# Nanobody mutations against a thiamine-binding protein domain

The target is a thiamine-binding protein domain-containing protein from Bacillota.

Target sequence: MAVLQINVTPLGTEESSISSFVSEACKIARDKGLKFEVNPMSTVIEGHQSELFDVAQKMHEMPFQMGANRVITSITIDERTDKQTDMENMVEAVTQKLD

Starting nanobody, numbered sequentially along the chain: QVQLVESGGGLVQPGGSLRLSCAASGSSFYYLGKGWYRQAPGKQRELVAHIFFDGSTDYADSVKGRFTISRDNAKNTVYLQMNSLKPEDTAVYYCNEEPLEERGSSLRYDPDYVSWGQGTQVTVSS

Computed backbone of the complex, before any changes:
Amino acid sequence: MAVLQINVTPLGTEESSISSFVSEACKIARDKGLKFEVNPMSTVIEGHQSELFDVAQKMHEMPFQMGANRVITSITIDERTDKQTDMENMVEAVTQKLD
Amino acid sequence: QVQLVESGGGLVQPGGSLRLSCAASGSSFYYLGKGWYRQAPGKQRELVAHIFFDGSTDYADSVKGRFTISRDNAKNTVYLQMNSLKPEDTAVYYCNEEPLEERGSSLRYDPDYVSWGQGTQVTVSS
């Protein structure tokens, strides 16, 4: 299991189209049955590595279908083989280090 | 914590209509979507219709043009209007709700927290 953070920035679209992109991205992750978290800066998704990359590719491609002319996407993936990674554990680890 | 109660099922002749209702009770303010699924004997549960938080809808190909999903957010109720019913529509119909957990400034979706109703039987037979 891994955790993927993705930020998809569509360019050349209306601002109302931007909110529609976030809605459609949620549908992509939901359709795969994945746990995810949406915040103002990004979307974080938990799943198997191959599933996460497949979902990320679809999230990157989708704004073109909705009228974007250019898409900039940032992806960070965190995977370890010595224990299970999930969104809750990652938040707790960061919070402990900041405190 | 969300409890869902389906109603409106029953016996109807081919070509007839039924309106299913799913009333939700519980504390979820945010949701990703709400939907109707069905399961016929010996078959797997399948999507019938889904409505997302933004109002967009998705339908199984077999029901497009005959079924309409709608909602009343004030009553926490989702509806399925079923027209032109066929014997193939015979199944137990289940509703679900996909709650979103508010975590500070973020919203989290966990498929393990999807709530399901107990189901309502729809039988289409002459």

Every structure and binding outcome here comes from prediction, and none has been measured.

## Aspartate 110 to tyrosine

Problem: Binder Asp110, in CDR3, packs against target Lys35 and forms a salt bridge with it. Is tyrosine here an improvement or a regression?

Solution: Neither; predicted binding is on par, so the parent stays. Tyrosine still touches Lys35 and hydrogen-bonds to target Glu88, perhaps offsetting the lost charge pair.

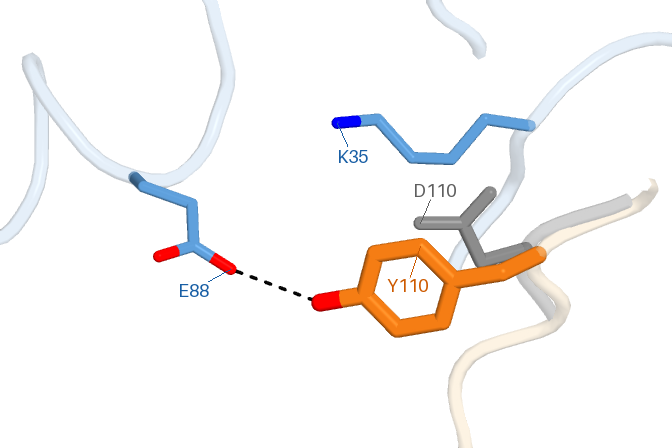
Aspartate 110 to tyrosine near target Lys35 and Glu88, with the old side chain gray, the new one orange and the target blue. Throughout, dashed lines are the polar contacts of just the one model drawn; only those that persist from model to model count as bonds in the text.

## Serine 105 to leucine

Problem: Binder Ser105, in CDR3, rests against target Pro40. Does leucine improve binding over the parent?

Solution: No, predicted binding declines sharply. The mutant has no reliable pose, so contacts offer no explanation, though a bulky nonpolar group may suit this spot poorly.

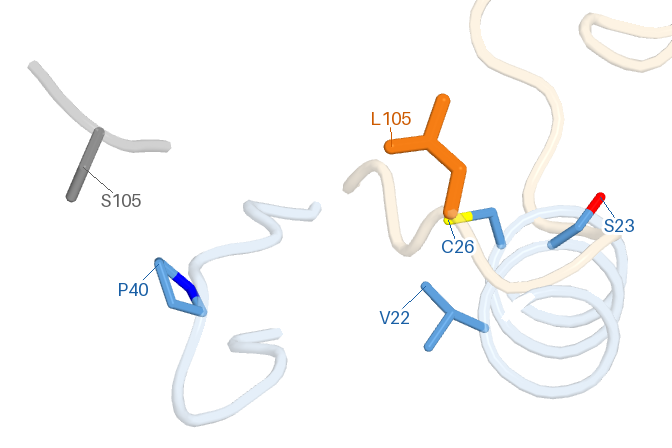
Serine 105 to leucine, overlaid on the parent's pose, near target Ser23, Cys26 and Pro40.

## Glutamate 98 to aspartate

Problem: Binder Glu98, in CDR3, forms a salt bridge with target Arg30. What happens if we go with aspartate?

Solution: Predicted binding gets much weaker, and the mutant cannot be placed with confidence. Aspartate keeps the charge but is one carbon shorter, probably too short to reach Arg30.

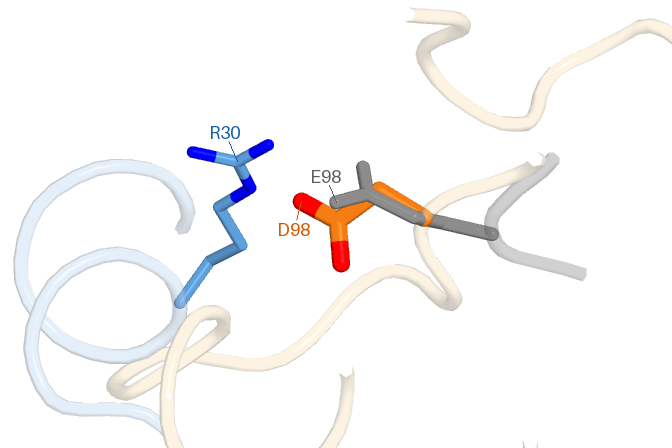
Glutamate 98 to aspartate, overlaid on the parent's pose, near target Arg30.

## Tyrosine 109 to glycine

Problem: Binder Tyr109, in CDR3, lies against target Arg30 and Phe36 and shares a backbone hydrogen bond with Phe36. Is glycine a step forward or back?

Solution: A large predicted step back, with no dependable pose. Glycine removes the ring's packing surface and probably loosens the backbone that pairs with the target's strand.

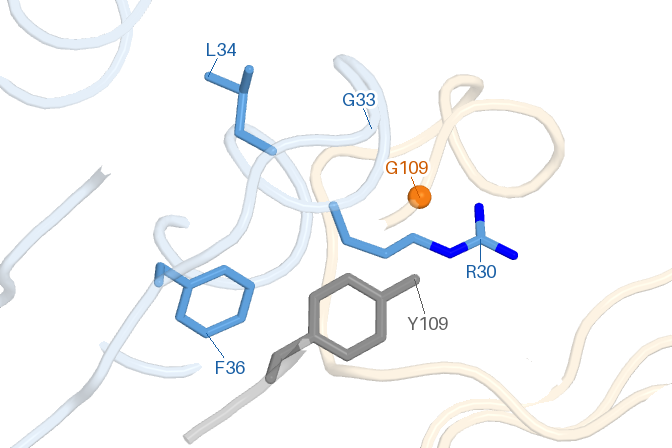
Tyrosine 109 to glycine, overlaid on the parent's pose, near target Arg30 and Phe36.

## Phenylalanine 52 to leucine

Problem: Binder Phe52, in CDR2, packs against target Lys27 and Arg30. Does leucine bind better?

Solution: No, predicted binding declines. Leucine only grazes target Ser23 and Arg30, and binder Ser56 loses its hydrogen bond to Lys27. A flat ring likely covers these long, basic side chains better.

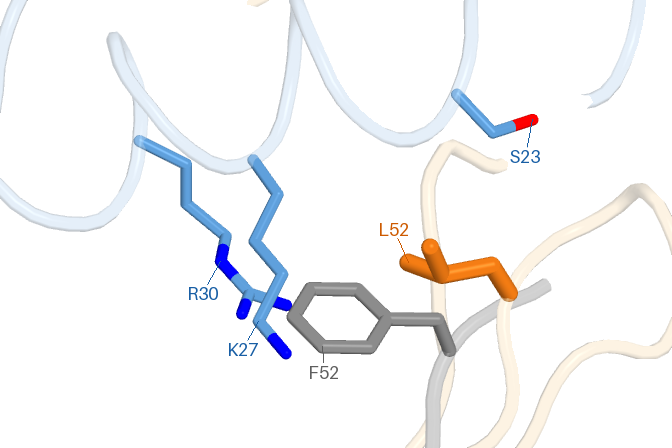
Phenylalanine 52 to leucine near target Ser23, Lys27 and Arg30.

## Serine 105 to asparagine

Problem: Binder Ser105 touches target Pro40. What happens with asparagine in its place?

Solution: Predicted binding improves, and this mutant becomes the parent. Asparagine keeps the Pro40 contact, while binder Arg108 now sits near the like-charged target Lys35. Neither explains the gain, although the earlier leucine result suggests that polarity matters here.

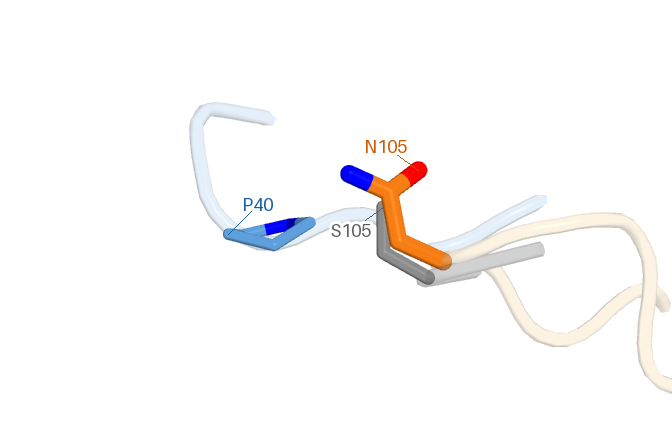
Serine 105 to asparagine near target Pro40.

## Arginine 108 to methionine

Problem: Binder Arg108, in CDR3, packs against target Glu37, close to the positive Lys35. Is methionine an improvement or a regression?

Solution: A large predicted regression. Methionine still lies against Glu37 but is neutral. Arginine forms salt bridges with target Glu37 and Glu88 in the starting model, so its attraction to this acidic patch probably outweighs any repulsion from Lys35.

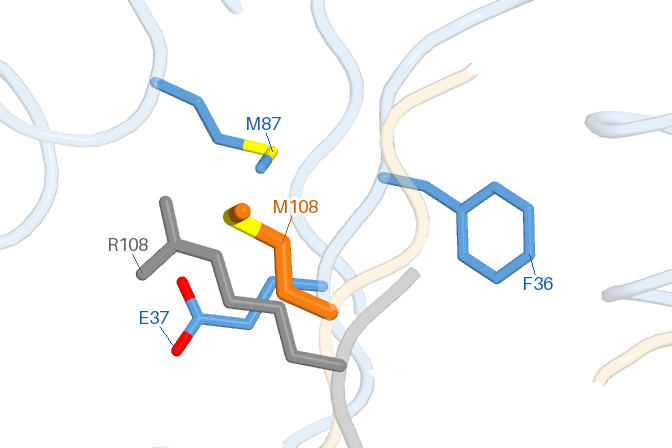
Arginine 108 to methionine, with the parent overlaid on the new pose, near target Phe36, Glu37 and Met87.

## Aspartate 54 to serine

Problem: Binder Asp54, in CDR2, hydrogen-bonds to target Ser23 and forms a salt bridge with Lys27. Does serine improve on the parent?

Solution: No, predicted binding falls steeply. Serine merely brushes target Ser23 and Glu24, and binder Phe53 loses its contact with Ser23. The charge pair probably holds this loop against the helix.

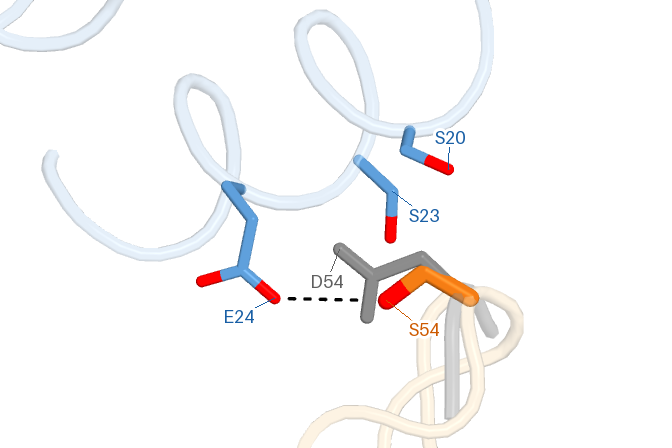
Aspartate 54 to serine, with the parent overlaid on the new pose, near target Ser20, Ser23 and Glu24.

## Leucine 32 to methionine

Problem: Binder Leu32, in CDR1, contacts target Arg30 and Phe36. What happens if we choose methionine?

Solution: Predicted binding improves, making this the new parent. Methionine packs against target Cys26, Lys27 and Arg30. Its longer, unbranched chain seems to fit the helix better, even though binder Asp54 loses its hydrogen bond to target Ser23.

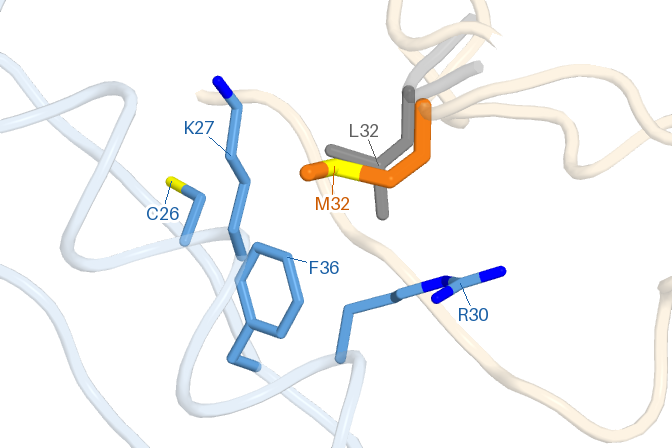
Leucine 32 to methionine near target Cys26, Lys27, Arg30 and Phe36.

## Phenylalanine 52 to isoleucine

Problem: Binder Phe52 covers target Lys27 and Arg30. Is isoleucine a gain or a loss?

Solution: A predicted loss. Isoleucine keeps Lys27 but lets go of Arg30. As with leucine, being hydrophobic appears insufficient without the ring's breadth.

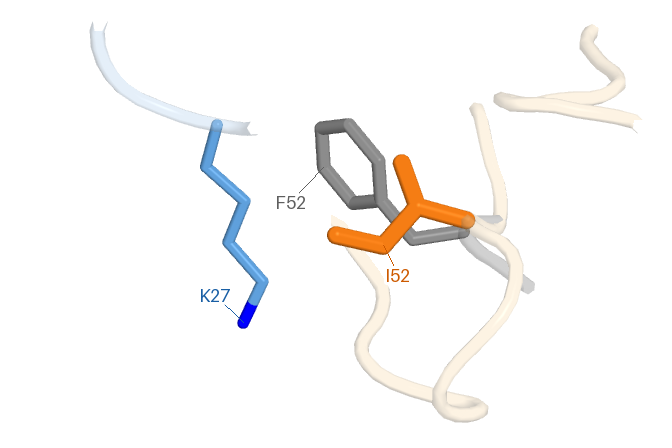
Phenylalanine 52 to isoleucine, with the parent overlaid on the new pose, near target Lys27.

## Histidine 50 to aspartate

Problem: Binder His50, in CDR2, packs against target Arg30 and hydrogen-bonds to it. Does aspartate improve binding?

Solution: No, predicted binding drops greatly, and the pose is uncertain. Although its charge complements arginine, aspartate may lack the reach and packing surface of histidine.

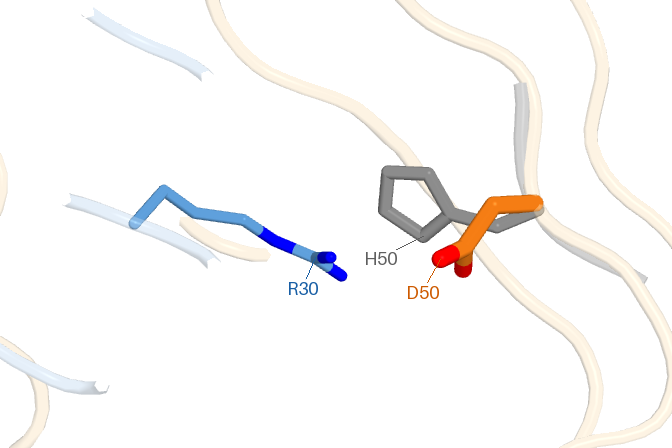
Histidine 50 to aspartate, overlaid on the parent's pose, near target Arg30.

## Aspartate 110 to tyrosine, with Met32 and Asn105

Problem: Binder Asp110 still pairs with target Lys35. What does tyrosine do in this parent?

Solution: Predicted binding is roughly unchanged, and the parent stays. Tyrosine packs against Lys35 without a salt bridge. Binder Pro111 gains contact with target Gly33 while binder His50 stops packing against target Arg30, possibly an even trade.

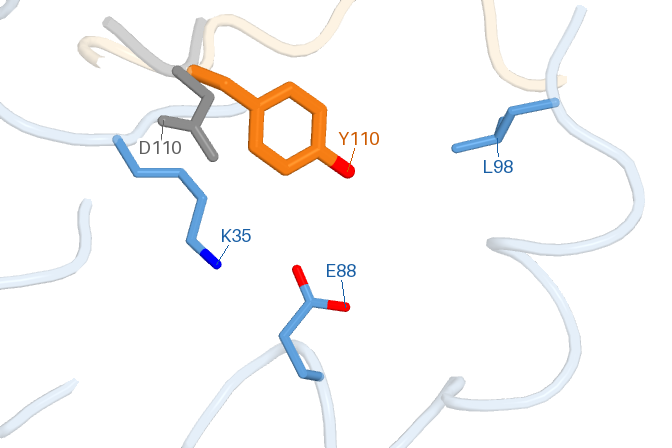
Aspartate 110 to tyrosine, with the parent overlaid on the new pose, near target Lys35, Glu88 and Leu98.

## Glutamate 102 to arginine

Problem: Binder Glu102, in CDR3, makes no lasting contact with the target. Is arginine an improvement or a regression?

Solution: A predicted improvement, and the mutation is carried forward. Arginine makes no lasting contact either, so the cause is unclear. A more positive loop might suit the acidic patch around target Glu37 and Glu88.

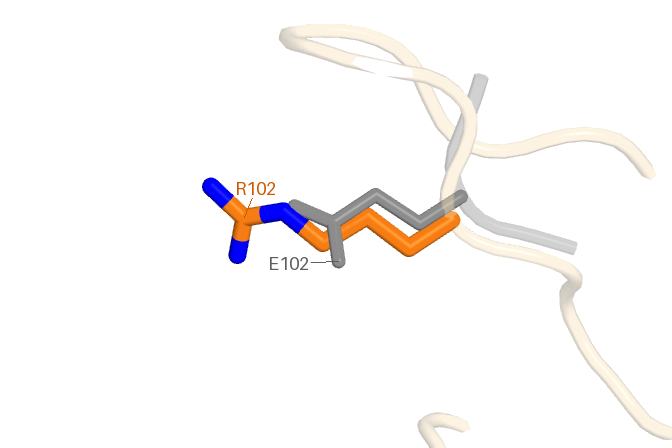
Glutamate 102 to arginine, with the parent overlaid on the new pose and no target residue close enough to draw.

## Leucine 107 to phenylalanine

Problem: Binder Leu107, in CDR3, shares a backbone hydrogen bond with target Val38. Does phenylalanine improve on the parent?

Solution: No, predicted binding is on a par, so leucine stays. The hydrogen bond survives, and because it involves only backbone atoms, the side chain probably matters less.

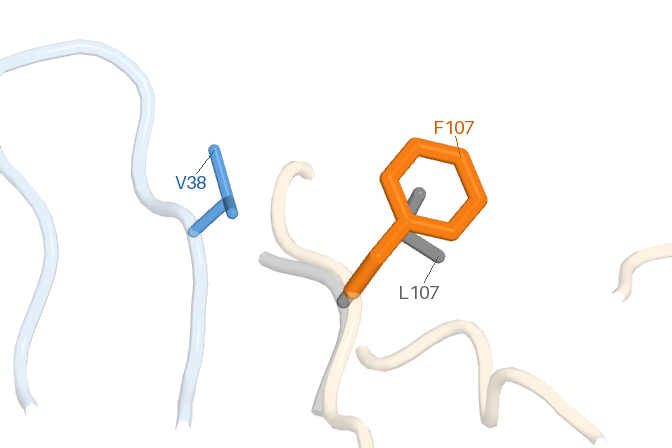
Leucine 107 to phenylalanine near target Val38.

## Aspartate 110 to tyrosine, with Arg102 added

Problem: Binder Asp110 retains its salt bridge and packing with target Lys35. What happens if we go with tyrosine now?

Solution: Predicted binding gets weaker. Tyrosine keeps only the packing, and binder Ser106 gains a hydrogen bond to target Asn39. The other shifts match the previous tyrosine mutant, so contacts do not explain the different outcome; the mutation's effect may depend on its parent.

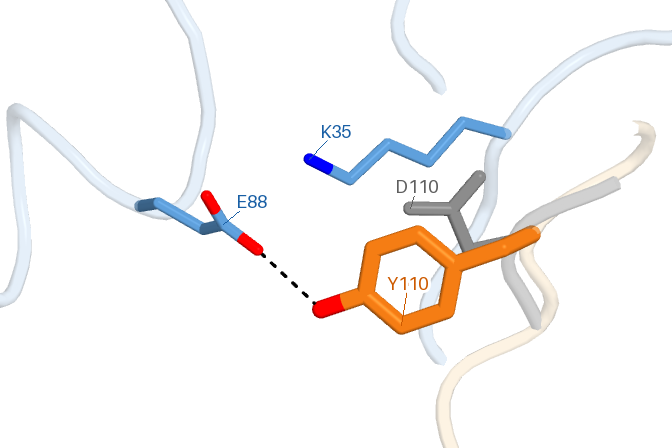
Aspartate 110 to tyrosine near target Lys35 and Glu88.

## Asparagine 105 to leucine

Problem: Binder Asn105 sits against target Pro40. Is leucine a step forward or back?

Solution: A large predicted step back. Leucine still touches Pro40, so that contact does not account for the drop. It is close to asparagine in size, which points to polarity or shape as the cause.

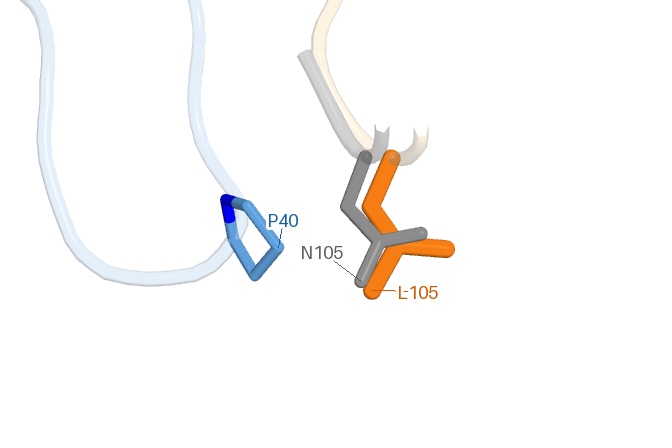
Asparagine 105 to leucine near target Pro40.

## Glutamate 98 to aspartate, in the current parent

Problem: Binder Glu98 still forms its salt bridge with target Arg30. Does aspartate improve binding here?

Solution: No, predicted binding declines sharply. Aspartate hardly reaches Arg30, and binder Met32 and Asp54 lose their packing and salt bridge, respectively, with target Lys27. Shortening this side chain seems to unsettle the wider interface.

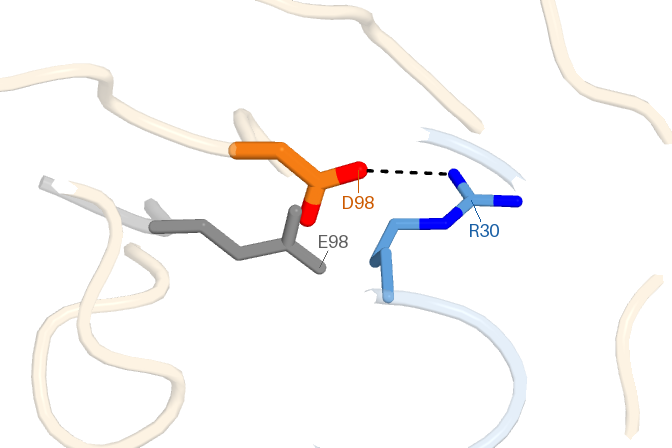
Glutamate 98 to aspartate near target Arg30.

## Aspartate 54 to leucine

Problem: Binder Asp54 pairs with target Lys27 but lies near the like-charged Glu24. What happens with leucine?

Solution: Predicted binding gets weaker. Leucine only skims target Ser19 and Ser23, while binder Phe52 and Phe53 lose contact with target Arg30 and Ser23, respectively. As with serine, losing the salt bridge probably costs more than relieving repulsion gains.

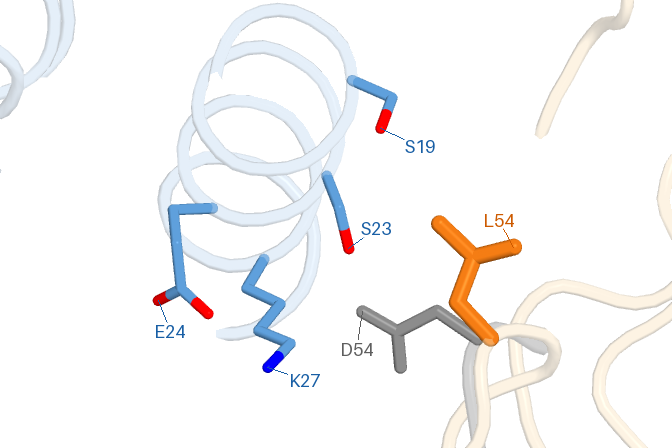
Aspartate 54 to leucine near target Ser19, Ser23, Glu24 and Lys27.

## What the predictions favor

The best design combines leucine 32 to methionine, glutamate 102 to arginine and serine 105 to asparagine. It is predicted to bind far better than the starting nanobody, with moderate confidence in the modelled interface.

Final sequence: QVQLVESGGGLVQPGGSLRLSCAASGSSFYYMGKGWYRQAPGKQRELVAHIFFDGSTDYADSVKGRFTISRDNAKNTVYLQMNSLKPEDTAVYYCNEEPLERRGNSLRYDPDYVSWGQGTQVTVSS

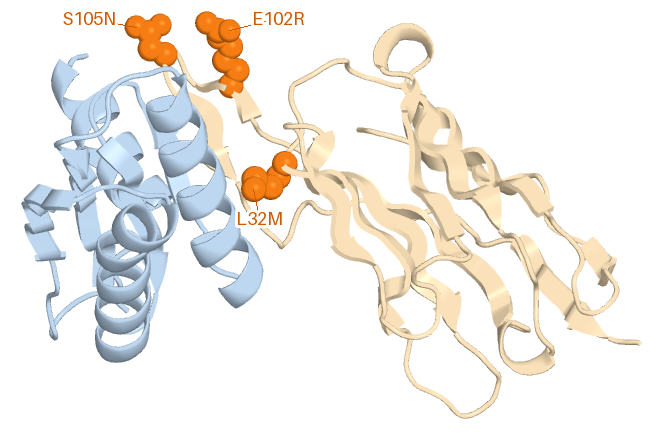
The final complex, with the target pale blue, the binder pale orange and the mutated side chains as orange spheres.

On the target's helix, the predictions favor surrounding Arg30 and Lys27 with a full-length glutamate at binder position 98, rings at 50, 52 and 109, methionine at 32 and an acid at 54.

Along the target's strand, they favor backbone pairing through binder positions 107 and 109, with either leucine or phenylalanine at 107. Binder arginine 108 suits target Glu37 and Glu88, aspartate 110 is the safer partner for target Lys35, and polar asparagine 105 suits target Pro40. Arginine is also preferred at binder position 102, without direct contact.

In the binder, the predictions argue against shortening Glu98, neutralizing Asp54 or Arg108, replacing the rings at 50, 52 or 109 with smaller groups, and placing leucine at 105.